Interviewer: A tryptophan sits in a loop of our target, a DUF6950 domain-containing protein, beside a helix bearing hydrophobic residues and arginines. We start from a 63-residue minibinder against that site.

The target sequence is: MADPDWSHHCGDLWRAHVLAATGRDICDIVGPSPRRARDWVAMMRRLGVRDMAGVIAAVHGLAIDTRRARRGDIVQIGWAIGVCRGELAEFYGGVMVPAKRTERAWQLQTLLHILPFRSNNSLPALH

The starting binder is: PKTLLDRMRERAVDAAVRDGTPPHHAGMEALLDAVEEVPDATDDELDDFHAQFMRRLREKLAQ

Here is the predicted structure of the unmutated complex.
């Protein structure tokens, strides 16, 4: 019932933007798009992170100064993920916010190596 | 509080207010703790836990 609407909607913008701009699907790095609270927990645990900034960093590496964000770069306010459009940043639903109000930014073209987090997924088939 | 999830939520909200933790960070940390401490919680219970946590935290911050 209570999907985390902001996370779901923001992640969809981020995924679509990166795919359109780079041809790469962030879900190959972070795993399936979460639909419910437990899905988000599973993602955080798999990535070894505890917040949205960590999730974005798993894809784009180190954050940059938000004043250096360029058009197309990924930005964050709280747990909402947006796209820098210049002096404004776009968030889900076409919501535009001044880019200077974003808290973190990442370069769009920095996609951490496609080597996913290397889980040892094979050998002890025990529980 | 009636359930362990209810008690955890209330405690986590109070801690977030006391510590000034940003709401999204506090909410996600509380969820991670809830899944660990209440492994039999259903998906609906976890969704509700998160929604109530965020609602309560924002209510307290607006005071």
């Amino acid at each position: 019932m209570a999907d985390p609407d902001w996370s779901h909607h923001c992640g969809d913008l981020w995924r679509a933007h990166v795919l359109a701009a780079t041809g790469r699907d962030i879900c190959d790095i972070v795993g399936p798009s979460p639909r419910r609270a437990r899905d988000w927990v599973a993602m955080m645990r798999r990535l070894g992170v505890r917040d949205m900034a960590g999730v974005i960093a798993a894809v784009h590496g180190l954050a940059i100064d938000t004043r250096r964000a360029r058009r197309g770069d990924i930005v964050q306010i709280g747990w909402a993920i947006g796209v820098c459009r210049g002096e404004l940043a776009e968030f889900y639903g076409g919501v535009m916010v001044p880019a200077k109000r974003t808290e973190r930014a990442w370069q769009l073209q920095t996609l951490l190596h496609i080597l996913p987090f290397r889980s040892n997924n094979s050998l002890p088939a025990l529980h | 509080p009636k359930t362990l999830l209810d008690r955890m939520r209330e405690r986590a909200v109070d801690a977030a207010v006391r510590d000034g933790t940003p709401p999204h960070h506090a909410g996600m940390e509380a969820l991670l703790d809830a899944v660990e401490e209440v492994p039999d919680a259903t998906d609906d219970e976890l969704d509700d836990f998160h929604a109530q946590f965020m609602r309560r935290l924002r209510e307290k911050l607006a005071q």

How should we read the comparisons?

Designer: All structures and outcomes here are computed predictions, and none has been confirmed by experiment. Each variant is built on the best design so far, the incumbent, and compared with it. Substitutions are always in the binder, and I mark the target's residues as such.

Interviewer: What does H24→S/L32→M do in helix 2?

Designer: It ranks higher and becomes the incumbent. S24 keeps the histidine's contact with target W79 but loses target G78, while M32, like the leucine, lies against target V41 and R50. Binder D43 also loses its salt bridge to target R36. These contacts don't explain the gain, and neither substitution can be credited alone.

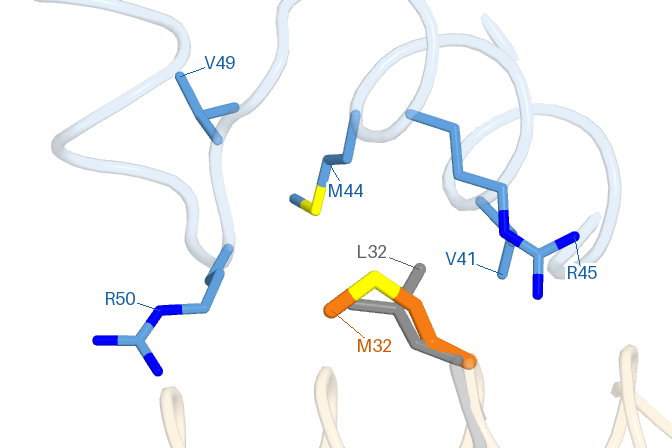
L32→M is shown near target V41, M44, R45 and R50, with the old side chain gray, the new one orange and target residues blue. Dashes in these pictures mark polar contacts in a single prediction; some don't hold up in repeat predictions, and the text doesn't count them.

Interviewer: And E29→L/L31→K, in the same helix?

Designer: That ranks far lower, with no reliable placement on the target. In the incumbent, E29 pairs with target R50, and L31 rests on target A37 and V41. Burying a lysine's charge there is probably costly, though the lost acid may contribute.

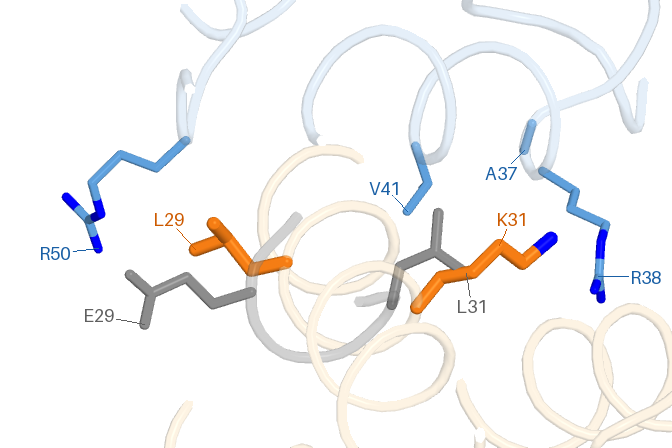
E29→L/L31→K is shown with target A37, R38, V41 and R50.

Interviewer: What about E36→R/D47→S, spanning helices 2 and 3?

Designer: It is expected to be a much weaker binder, and its pose is uncertain. E36 forms a salt bridge with target R45, while D47 pairs with target R36 and hydrogen-bonds to the backbone of target A37. Removing both acids and adding a positive charge plausibly suits this arginine-rich surface poorly.

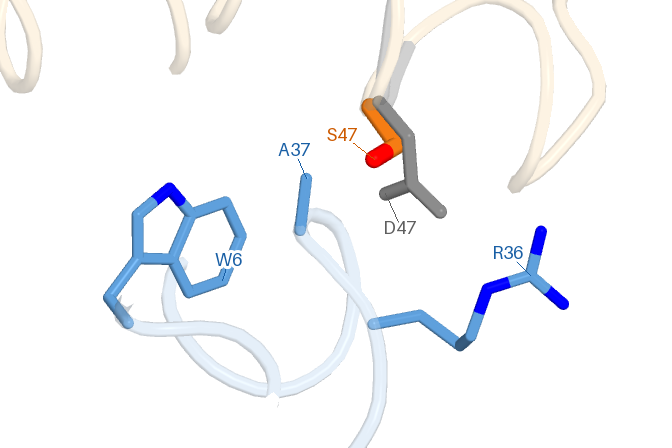
D47→S is shown with target W6, R36 and A37, the variant laid onto the incumbent's pose.

Interviewer: How does H25→N fare in helix 2?

Designer: It ranks about the same, so histidine stays. H25 only grazes target R50 and D51, and asparagine only grazes target W79, so little seems to be at stake.

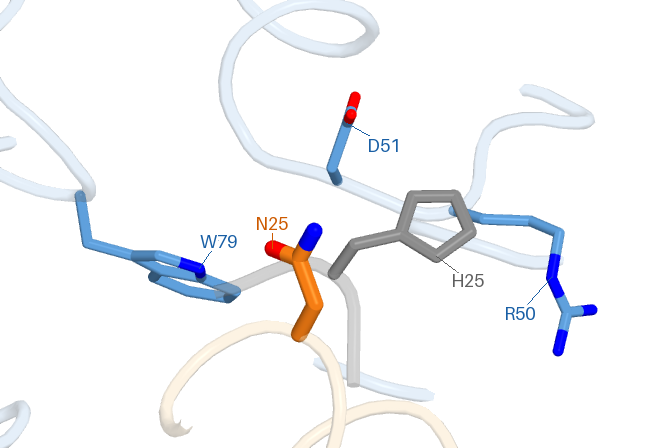
H25→N is shown with target R50, D51 and W79.

Interviewer: What happens with D43→G in helix 3?

Designer: This is expected to help, and it is carried forward. Glycine gives up a salt bridge with target R38, and the binder shifts. H25 and M32 now lie against target W79, and M28 gains target W40. In exchange, S24 leaves target W79, M28 leaves target M44, and M32 leaves target V41. The new seating may be worth more than the salt bridge.

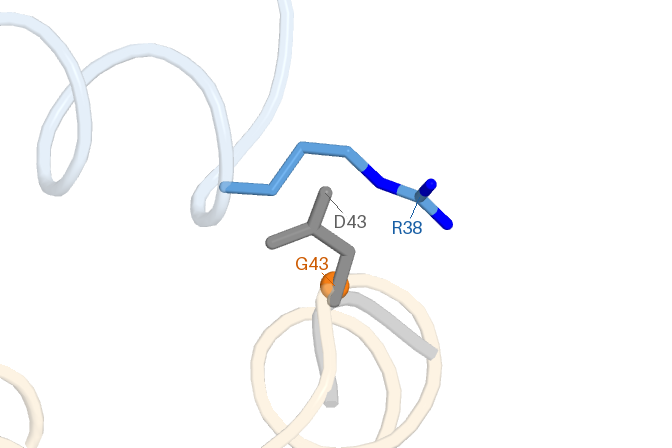
D43→G is shown with target R38, the old binder laid onto the new pose.

Interviewer: Back in helix 2, what about M32→F?

Designer: The variant ranks far lower. Methionine reaches target M44 and W79, whereas phenylalanine keeps only the former and the pose moves. A rigid ring probably cannot fit where the flexible chain does.

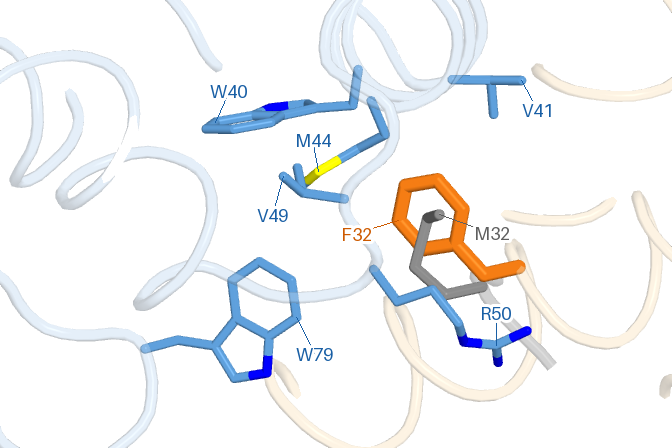
M32→F is shown with target W40, V41, M44, R50 and W79.

Interviewer: And S24→H, restoring the starting residue?

Designer: The ranking is essentially unchanged, and serine stays. Neither side chain makes a consistent target contact in this comparison, which may explain the tolerance.

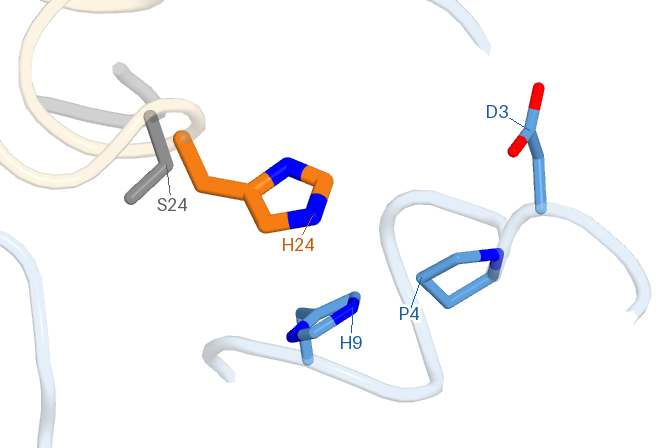
S24→H is shown with target D3, P4 and H9.

Interviewer: How does M28→V/E36→D compare?

Designer: It is expected to be a weaker binder. From helix 2, M28 touches target W6, W40 and W79, but the shorter valine misses target W6. D36 preserves the salt bridge that E36 now makes with target R50. Lost packing is a reasonable suspect, although both new residues also favor helices less, and their effects aren't separated.

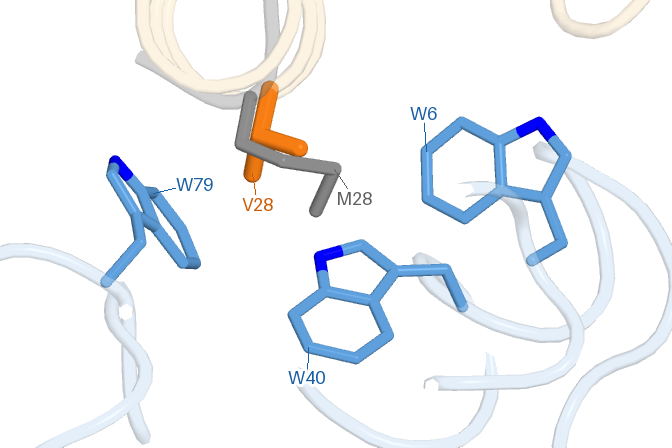
M28→V is shown with target W6, W40 and W79.

Interviewer: What does D33→A/D44→V do?

Designer: It ranks lower. D33 in helix 2 pairs with target R50, and D44 in helix 3 with target R38. Alanine makes no lasting contact and valine just brushes its arginine, so either missing salt bridge could be responsible.

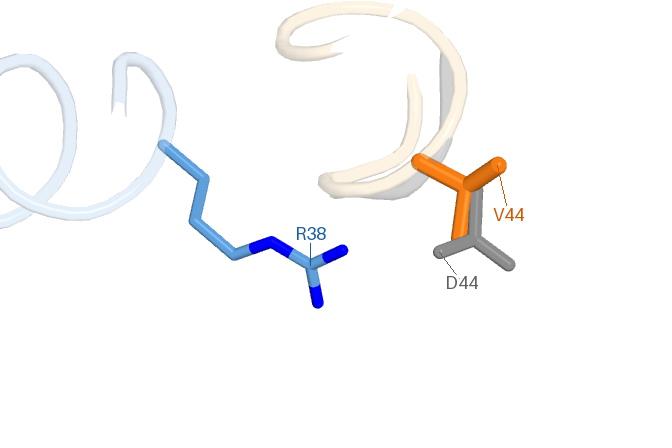
D44→V is shown with target R38.

Interviewer: What about H25→N on the present incumbent?

Designer: Again it ranks about level, and H25 is kept. Histidine now rests against target W79. Asparagine does too, and adds a hydrogen bond to that residue's backbone. An extra hydrogen bond need not pay, since it often replaces one with water.

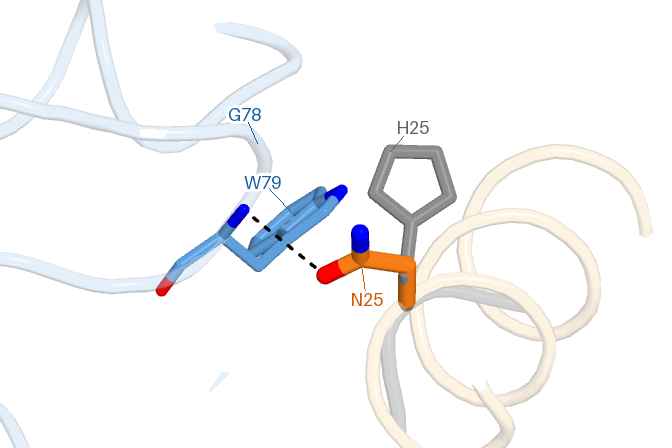
H25→N is shown with target G78 and W79.

Interviewer: And P23→A/V35→L, both in helix 2?

Designer: Together they are expected to hurt. Position 23 has no regular target partner either way. Leucine keeps valine's contact with target V41 and adds target R45, so the contacts leave the decline unexplained.

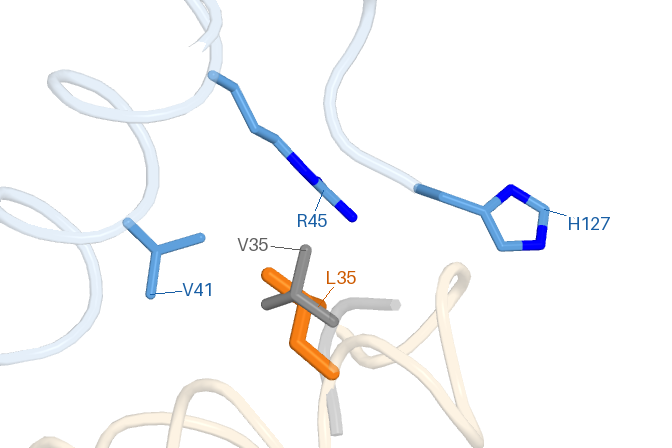
V35→L is shown with target V41, R45 and H127.

Interviewer: What comes of P39→Y, in the loop between helices 2 and 3?

Designer: It ranks far lower, and no dependable pose emerges. The backbone of P39 hydrogen-bonds to target R45. Proline's ring may hold the loop in a shape that tyrosine cannot maintain.

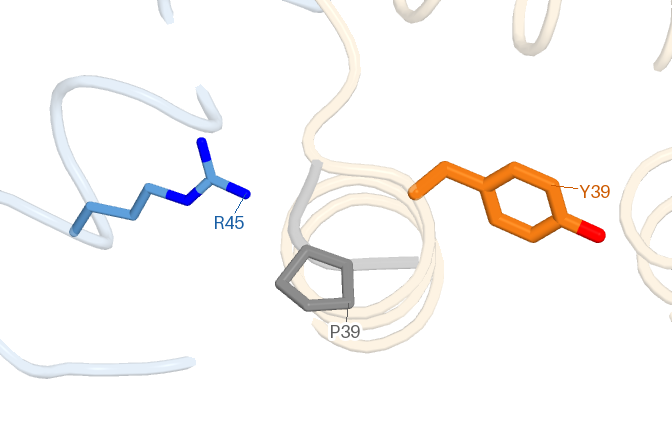
P39→Y is shown with target R45, the variant laid onto the incumbent's pose.

Interviewer: How about L31→S?

Designer: A much weaker binder is expected. Leucine covers target A37 and V41, while serine scarcely reaches the alanine. M32 trades target W79 for target V41, and P39 loses its hydrogen bond to target R45. This single substitution suggests that hydrophobic bulk here keeps helix 2 seated.

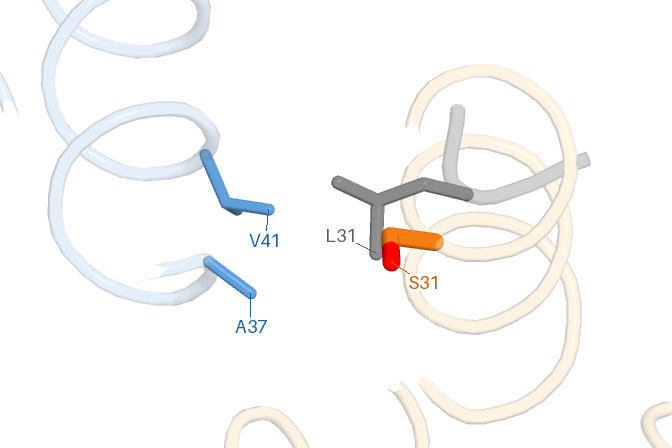
L31→S is shown with target A37 and V41.

Interviewer: What does E29→D do?

Designer: It ranks higher and gives the new incumbent. Glutamate only skims target W79, whereas aspartate hydrogen-bonds to it, and H25 gains contacts with target W6 and G78. With the same charge on a chain one carbon shorter, aspartate probably places its carboxylate better for the tryptophan's ring NH.

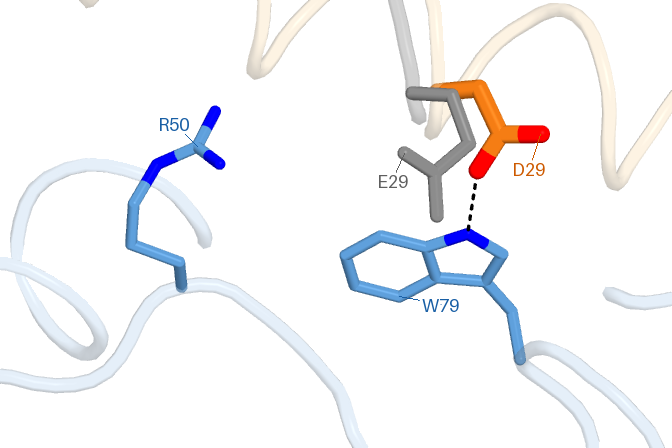
E29→D is shown with target R50 and W79.

Interviewer: And D44→L in helix 3?

Designer: That is expected to hurt. The salt bridge with target R38 gives way to a glancing contact. Valine also lost that bridge, and this isolated substitution supports the inference that the charge matters.

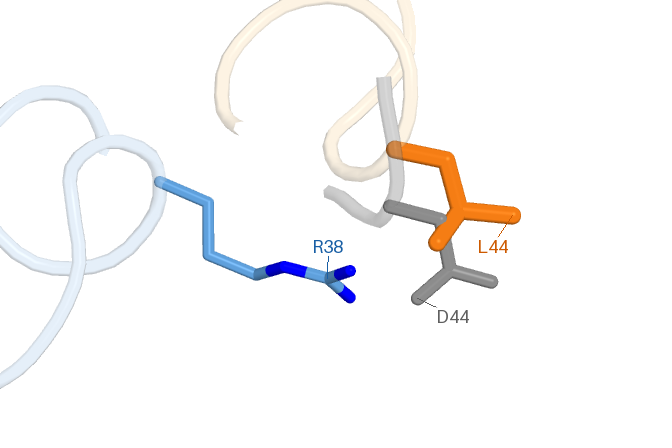
D44→L is shown with target R38.

Interviewer: How does R11→I/D29→F fare?

Designer: It ranks far lower. Position 11, in helix 1, has no persistent target contact with either side chain. F29 leans on target W79 but cannot make aspartate's hydrogen bond. That loss is a plausible cause, though I11 could also disturb the binder's fold.

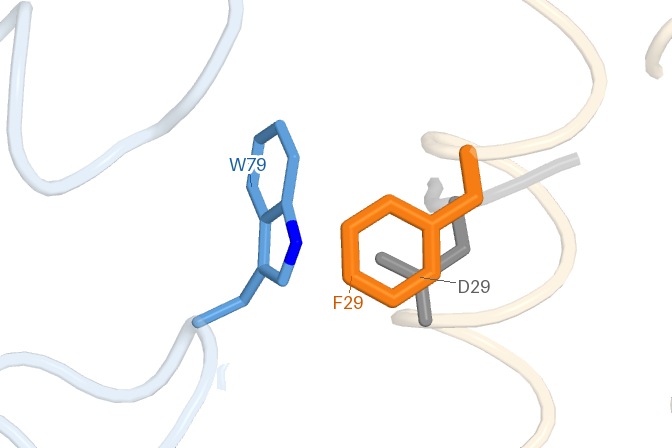
D29→F is shown with target W79.

Interviewer: Which design is best overall?

Designer: The one carrying H24→S/E29→D/L32→M/D43→G. It ranks far higher than the start, and its interface is predicted with confidence.

Its sequence is: PKTLLDRMRERAVDAAVRDGTPPSHAGMDALMDAVEEVPDATGDELDDFHAQFMRRLREKLAQ

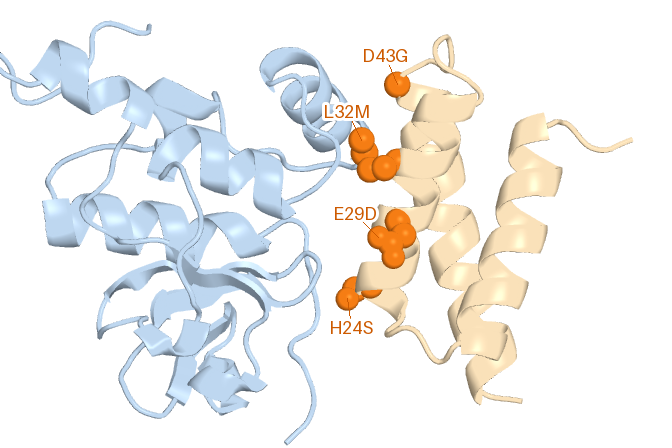
The whole final complex is shown with the target pale blue, the binder pale orange and the side chains that differ from the start as orange spheres.

Interviewer: So what does this target want from a binder?

Designer: The predictions favor a hydrophobic face on helix 2, with L31 on target A37 and V41, and V35 beside it. Flexible methionines complete that face, M28 among target W6, W40 and W79, and M32 against target M44, R50 and W79. At its edge they favor a short acid, D29, hydrogen-bonding to target W79. Positions 24 and 25 look more tolerant, although in the final model S24 hydrogen-bonds to target D5 and W6, and H25 to the backbone of target W79.

Around this face, the predictions favor acids opposite arginines: D33 and E36 for target R50, D44 for target R38, and D47 for target R36 and R38. Only D44's charge is tested alone, and at position 43 glycine ranks above an acid. Proline is favored in the loop at 39. The predictions argue against a small polar residue at 31, phenylalanine at 32 and a hydrophobic residue at 44. Less directly, paired substitutions argue against a positive charge at 31 or 36 and a hydrophobic side chain at 29.